A phenylalanine sits at the end of a helix in bacterial thioredoxin, offering a broad, nonpolar ring to an approaching binder. The binder here is a nanobody, and we follow it one mutant at a time. The structures and binding outcomes all come from computer prediction and have not been measured.

Target sequence: MKMVKYVESIDEFKEYVGSGKVVMDFYAEWCGPCKMLTPVLEEVSKKLEGQVRIVKCDIDKFPEIASAFKVMSVPTLIYFQDGKAITAMSGYMPEPQLLNWISEAQKKAA

Starting nanobody: QVQLVESGGGLVQAEGSLRLSCLVSGDVSGFFNMGWYRQAPGKQREFVARIEALGDTKYADSVRGRFTISKDNSKKTLYLQMGSLQPEDTAVYYCRLESFGDYWGQGTQVTVSS

Predicted structure:
Amino acid sequence: MKMVKYVESIDEFKEYVGSGKVVMDFYAEWCGPCKMLTPVLEEVSKKLEGQVRIVKCDIDKFPEIASAFKVMSVPTLIYFQDGKAITAMSGYMPEPQLLNWISEAQKKAA
Amino acid sequence: QVQLVESGGGLVQAEGSLRLSCLVSGDVSGFFNMGWYRQAPGKQREFVARIEALGDTKYADSVRGRFTISKDNSKKTLYLQMGSLQPEDTAVYYCRLESFGDYWGQGTQVTVSS
Repeated sequence: MKMVKYVESIDEFKEYVGSGKVVMDFYAEWCGPCKMLTPVLEEVSKKLEGQVRIVKCDIDKFPEIASAFKVMSVPTLIYFQDGKAITAMSGYMPEPQLLNWISEAQKKAA
Repeated sequence: QVQLVESGGGLVQAEGSLRLSCLVSGDVSGFFNMGWYRQAPGKQREFVARIEALGDTKYADSVRGRFTISKDNSKKTLYLQMGSLQPEDTAVYYCRLESFGDYWGQGTQVTVSS
């Protein structure tokens, strides 16, 4: 059972980012570093269950979303809290750094 | 640094129209929800309209049907078209940008005379 969710429609994207605490991973299937990041996201999702949701959005499937959020490279992670985009990062990072980034993002949102 | 500069305010007779503009300048990277707020003398600042990154718009009930928010990304400009203006619309109007920060303009005065 996967803890990480995938955006399947524009309306679903809006629902995911519209409330609560969400990390949106913008990725592409051709992106090697994105593939390396997936298992890291799965582990972080387990550790943050009930606190922060981790969701993935394919930029090739949803170019309108990628354009609206000015995603210029993959992977790009954006932390949303209560409907607001708080901070972003690009590129692969291992689990400890990702957990720290999420913690710092939550502090920025406070 | 990011700056928001409103323009287009002024004095207008009731039932008149105005178009406010908000020019975004500076190094803005990331994501854009943009909106308008207003503050009448002696009142708290209140929400007027918002346009979200994916184009959805929201309006306060008091302005729905009379005001239209829009943006032009190529000009980095947010607009508020205000129609059927009434004296209760008199306020300082502020532009807001929600990117990786929360940015406000200095405001532009709108005065609607009877």

Residues are numbered sequentially along each chain, with no antibody numbering scheme. The phenylalanine is the target's F69. Near it lie the target's helical residues F13, K14, I65 and A68, the loop residues K70 and G83, and a strand running from K84 to A88.

At the start, the nanobody's F31 in CDR1 and A53 in CDR2 rest against target F69. Also in CDR2, L54 meets target F13, K14 and I65, while D56 forms a salt bridge with K14. In CDR3, F100 lies along target I86, T87 and A88, and R96 sits near the similarly charged target K84. Every edit is to the nanobody, and each mutant is compared with the working design, the best one so far.

What does D56Q do in CDR2? Predicted affinity decreases. The aspartate paired with target K14, and with glutamine the nanobody has no reliable placement. An amide can form hydrogen bonds but has no negative charge, so the lost salt bridge is the likely cause. D56 stays.

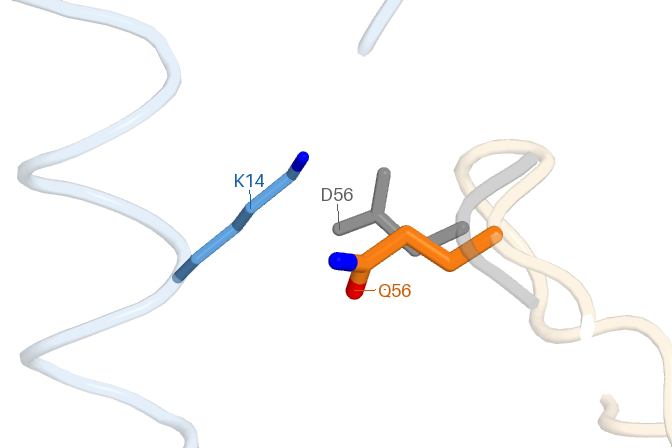
D56Q beside target K14, with the old side chain gray, the new one orange and target residues blue. In every panel, a dashed line is a polar contact in that particular model; a bond that most other predictions lack is treated as absent in the text.

How does N33R fare in CDR1? The modelled interface improves. Asparagine only grazed target G83, whereas arginine forms a hydrogen bond to its backbone. Glycine leaves its backbone accessible, and a long hydrogen-bond donor seems well suited to reaching it. R33 joins the working design.

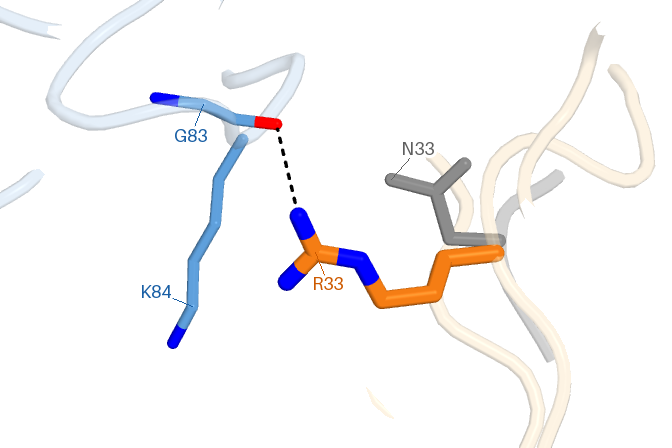
N33R with target G83 and K84.

What follows from V28W, earlier in the same loop? The predicted effect is positive. Valine brushed target K70, yet the much larger tryptophan makes no consistent contact with the target. The contacts do not explain the gain, though a change in the loop's shape is possible. W28 is carried forward.

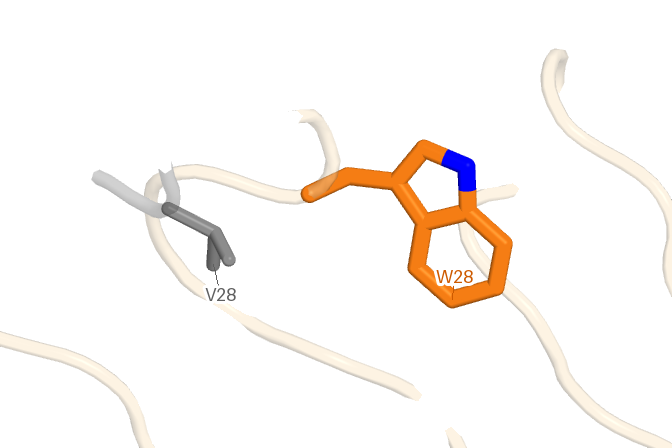
V28W, with the old binder laid onto the new pose and no target residue close enough to draw.

And if that position changes again, through W28E? Predicted affinity decreases. Unlike tryptophan, glutamate reaches target K70, but only faintly and without forming a salt bridge. Placing opposite charges near each other does not guarantee a useful pair. The working design keeps W28.

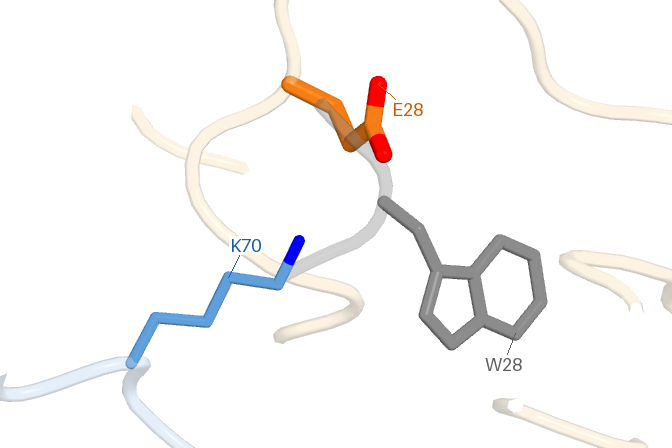
W28E near target K70, with the old binder laid onto the new pose.

What about S29P, one step along CDR1? The modelled interface deteriorates sharply. The backbone of S29 made a hydrogen bond to target K70. Proline has no lasting target contact, and the backbone of the nanobody's W28 bonds to K70 instead. Proline restricts backbone geometry and lacks an amide hydrogen, so it may shift the loop unfavorably in this setting. S29 is retained.

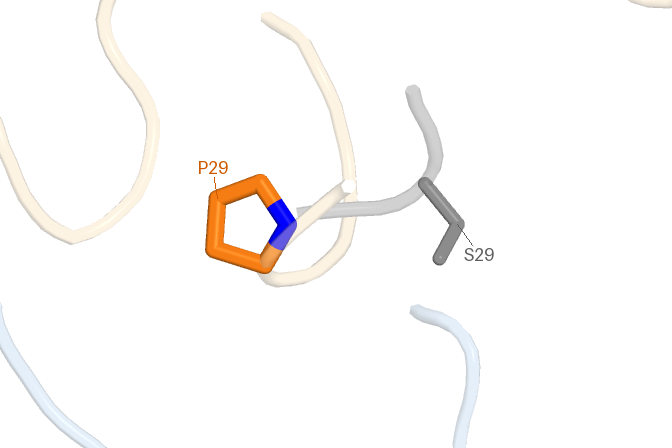
S29P, with the old binder laid onto the new pose and no target residue near enough to show.

Now take A53V in CDR2 with S99G and F100I in CDR3: what happens? The predicted effect is strongly negative. In the working design, A53 rests against target F69, S99 skims target K84 and A85, and F100 covers target I78 and A85 through A88. The mutant has no dependable pose. Added bulk at 53, added flexibility at 99 or the lost ring at 100 could each contribute, and none of these edits is kept.

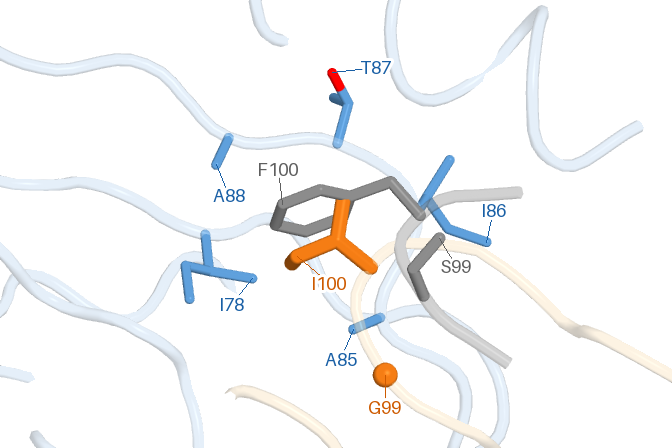
F100I and S99G with target I78, A85, I86, T87 and A88.

Where does pairing F32Q in CDR1 with L54M in CDR2 lead? Predicted affinity decreases greatly. F32 lay against target F69, K70 and A85, and L54 nestled among target F13, K14, I65 and A68. With a polar amide replacing the ring and a more flexible chain replacing the leucine, the placement becomes uncertain. Their separate effects cannot be read from this mutant, which is set aside.

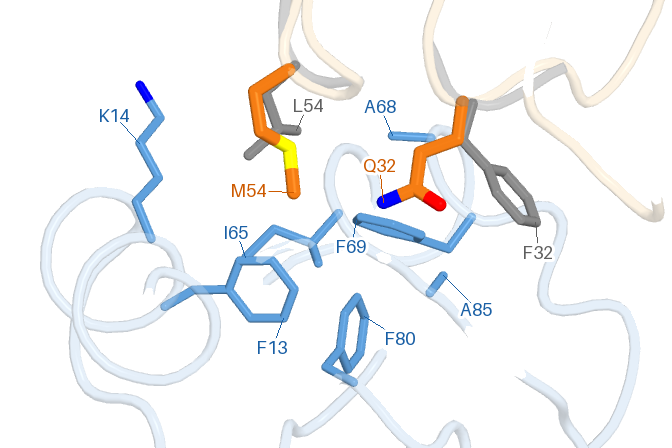
L54M and F32Q laid onto the earlier pose, with target residues including F13, I65, F69 and A85.

What does L54E do by itself? The modelled interface deteriorates badly, and no trustworthy pose emerges. Although target K14 offers a positive charge, leucine's other partners, target F13, I65 and A68, are nonpolar. A carboxylate there would probably give up water with little in return. L54 remains.

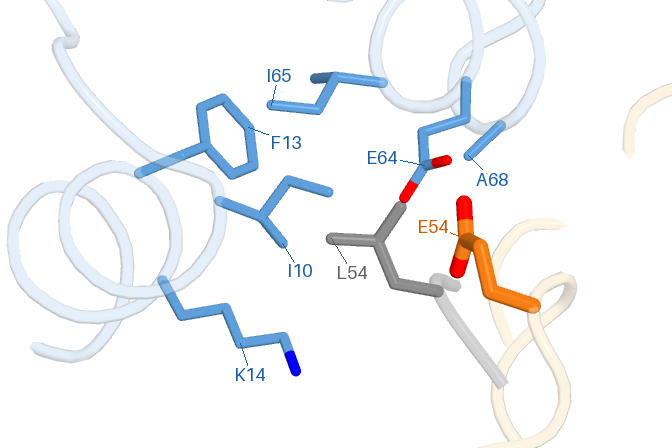
L54E laid onto the earlier pose, among target I10, F13, K14, E64, I65 and A68.

Back in CDR1, what comes of R33L? The predicted effect is negative, and large. By this stage arginine only lightly touches target G83, but leucine holds no regular target contact at all. The nanobody's L54 also loses touch with target A68. Arginine's reach and polar tip may therefore help to seat the wider interface, and R33 stays.

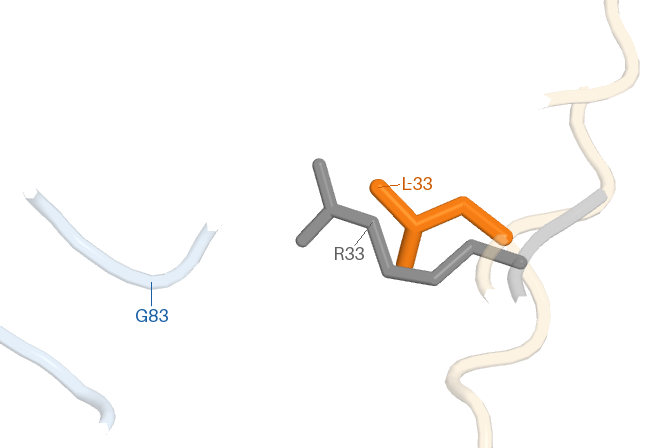
R33L near target G83.

How do F32L and R33P in CDR1 combine with R96E in CDR3? Predicted affinity decreases steeply, leaving no well-defined complex. The edits remove the ring beside target F69, K70 and A85, put proline in place of the arginine near target G83, and reverse the charge near target K84. That reversal looks sensible on paper, but its effect cannot be separated from the other two. The working design is unchanged.

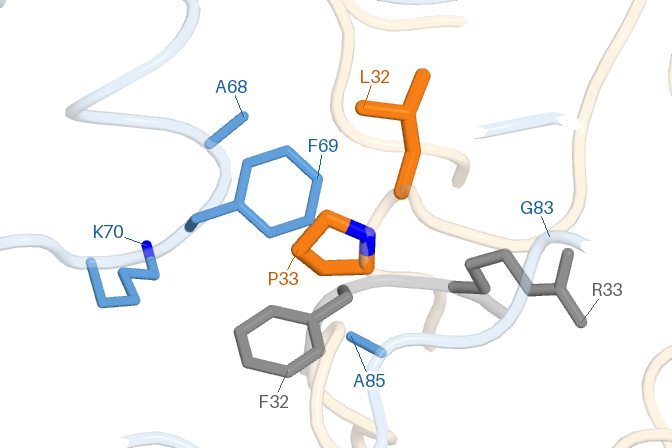
F32L and R33P with target A68, F69, K70, G83 and A85.

What is the effect of F100V alone in CDR3? The modelled interface deteriorates severely. Phenylalanine spanned target I78 and the strand from A85 to A88, while the valine mutant settles into no convincing position. Both residues are hydrophobic, so the difference probably lies in size and shape: a short, branched side chain cannot cover the surface a ring does. F100 is kept.

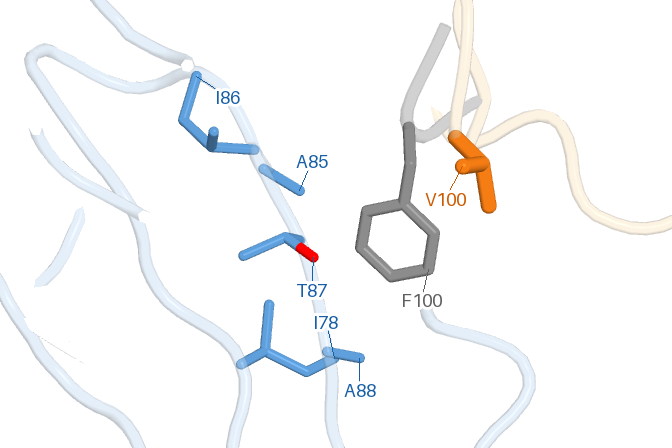
F100V laid onto the earlier pose, with target I78, A85, I86, T87 and A88.

And R96K together with F100Y? Predicted affinity increases. Lysine, like arginine, leaves a positive charge close to target K84. Tyrosine keeps an aromatic ring along target A85 through A88, though the contact with I78 drops away. These contacts give no clear reason for the gain, and neither edit can claim it alone. Both enter the working design.

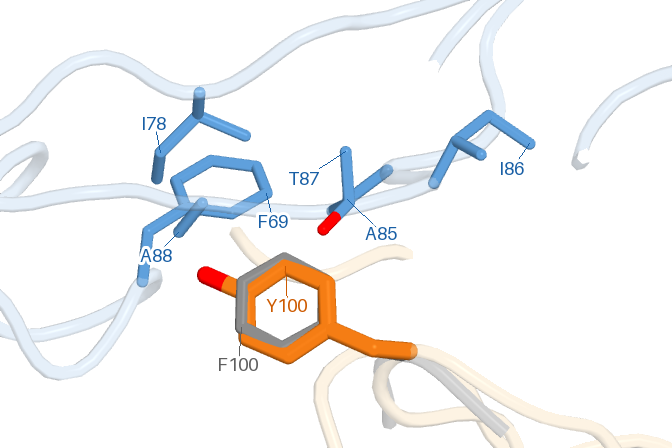
F100Y with target F69, I78, A85, I86, T87 and A88.

What happens when CDR1 takes W28E, S29P and F31L at once? The predicted effect is positive. E28 and P29 each graze target K70, replacing the backbone hydrogen bond from S29. F31 by now only brushed K70, and L31 has no persistent target contact. The gains appear elsewhere: the nanobody's D56 presses against target K14, its E98 meets target K84, and its Y100 forms a backbone-to-backbone hydrogen bond with target A85.

W28E and S29P were each unfavorable alone, but here they accompany each other and F31L, in a design that also has K96 and Y100. A reshaped CDR1 may let the other loops sit more snugly. All three edits are carried forward.

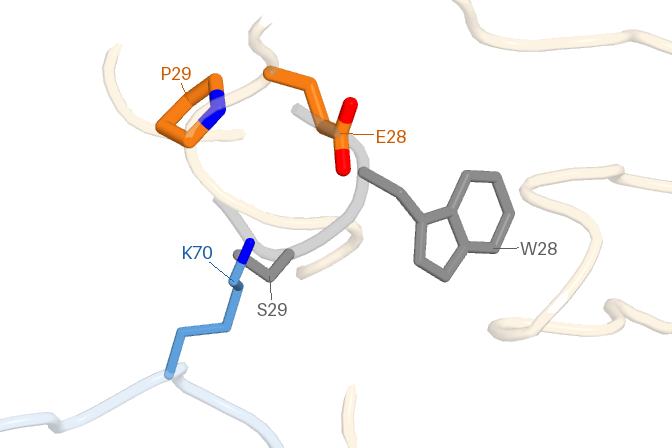
S29P and W28E near target K70, with the old binder laid onto the new pose.

In this setting, what does R33Q do? Predicted affinity decreases. Arginine now lies firmly against target G83, whereas glutamine makes only glancing contact with target G83 and K84. The nanobody's D56 also loses its close packing with target K14. Glutamine is polar but shorter and uncharged, and it seems an incomplete substitute. The working design retains R33.

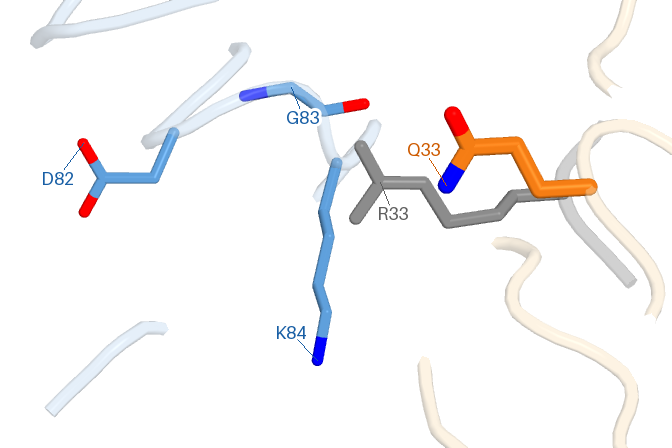
R33Q with target D82, G83 and K84.

How does CDR2 respond to L54K? The predicted effect is heavily negative. Leucine's fit against target F13, K14, I65 and A68 gives way to an unresolved pose. Lysine could be repelled by K14, but glutamate was also unfavorable here, so the simpler inference is that this patch suits a nonpolar side chain over either charge. L54 stays.

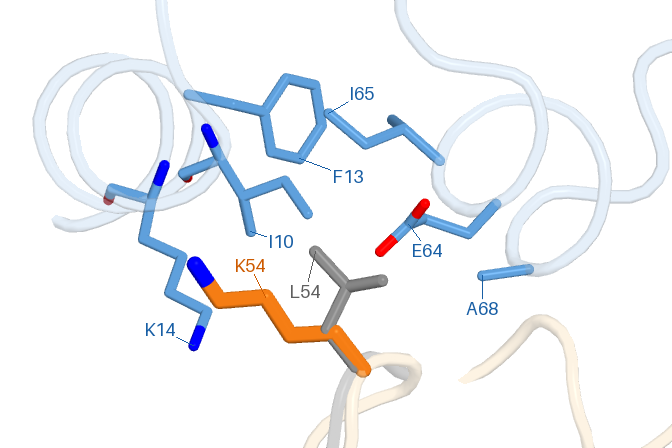
L54K laid onto the earlier pose, among target I10, F13, K14, E64, I65 and A68.

What results from F32D in CDR1? The modelled interface deteriorates markedly. Phenylalanine touched both target F69 and A85, while aspartate reaches only F69. A small, charged group is probably a poor partner for that ring, and it no longer links the target's helix and strand. F32 is preserved.

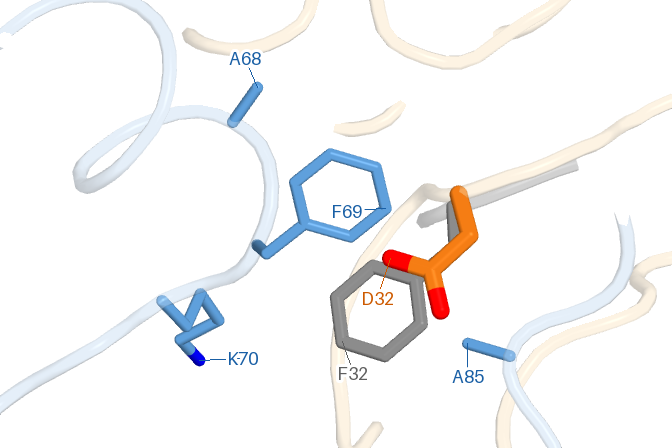
F32D with target A68, F69, K70 and A85.

What if R33H, D56N and Y100I change all three loops together? Predicted affinity decreases by a wide margin, and the nanobody finds no secure placement. R33 had rested against target G83, D56 had paired with target K14, and Y100 had lined the target strand while bonding to the backbone of A85. Earlier single edits suggest that any of these positions could contribute to the loss. None of the edits is adopted.

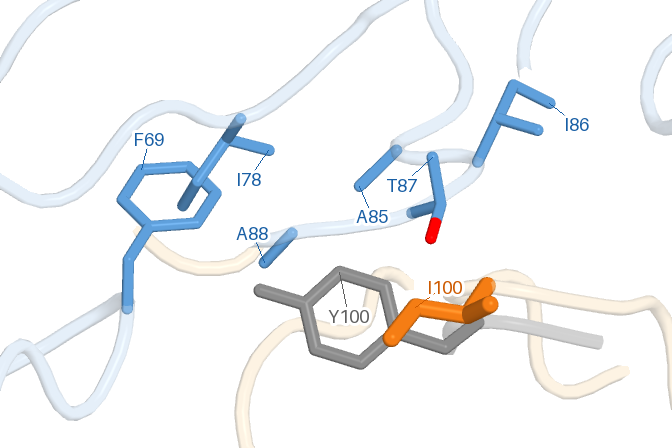
Y100I with target F69, I78, A85, I86, T87 and A88.

How does G30N in CDR1 fare alongside A53P and D56H in CDR2? The predicted effect is decidedly negative. G30 skirted target K70, A53 met target F69, and D56 held the salt bridge to target K14, but the mutant's position cannot be established. Losing the charge pair is a plausible cause, as is restricting the backbone at 30 or 53. The working design stands.

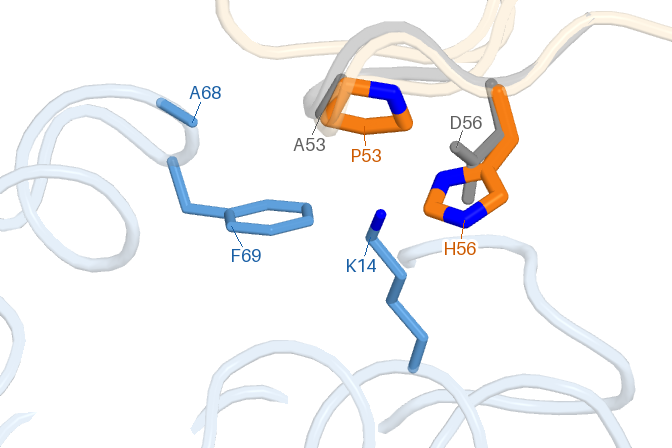
A53P and D56H laid onto the earlier pose, with target K14, A68 and F69.

The best design overall therefore carries V28E, S29P, F31L, N33R, R96K and F100Y. Its predicted affinity is far higher than that of the starting nanobody, and its interface is modelled with confidence.

Final nanobody: QVQLVESGGGLVQAEGSLRLSCLVSGDEPGLFRMGWYRQAPGKQREFVARIEALGDTKYADSVRGRFTISKDNSKKTLYLQMGSLQPEDTAVYYCKLESYGDYWGQGTQVTVSS

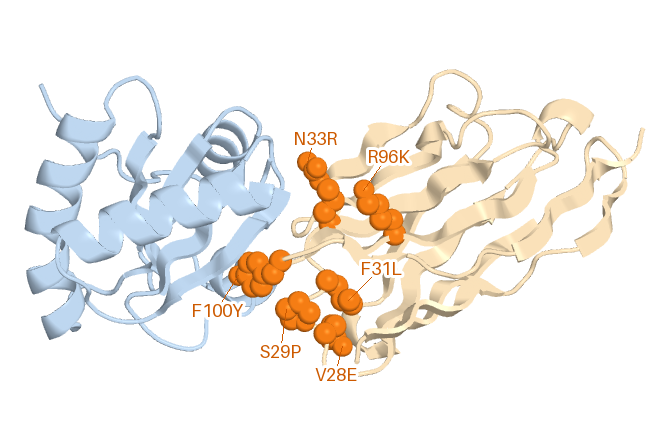
The whole final complex, with the target pale blue, the binder pale orange and side chains that differ from the start as orange spheres.

For this target, the predictions favor three nonpolar anchors. An aromatic ring at binder position 32 spans target F69 and A85, with A53 also meeting F69. Leucine at binder position 54 fits against target F13, K14, I65 and A68. Phenylalanine or tyrosine at binder position 100 covers the target strand from A85 to A88.

Around these anchors, the predictions favor aspartate at binder position 56 to pair with target K14, and arginine at 33 to reach target G83. The binder's E98 and D102 form salt bridges with target K84 in the final model, perhaps offsetting the nearby binder K96, although neither acid was varied. Binder positions 28, 29 and 31 touch the target little and are best judged as a group. The changes to avoid, on these predictions, are a charge of either sign at 54, an acid in place of the ring at 32, a small branched residue at 100, a neutral replacement at 56 and a shorter side chain at 33.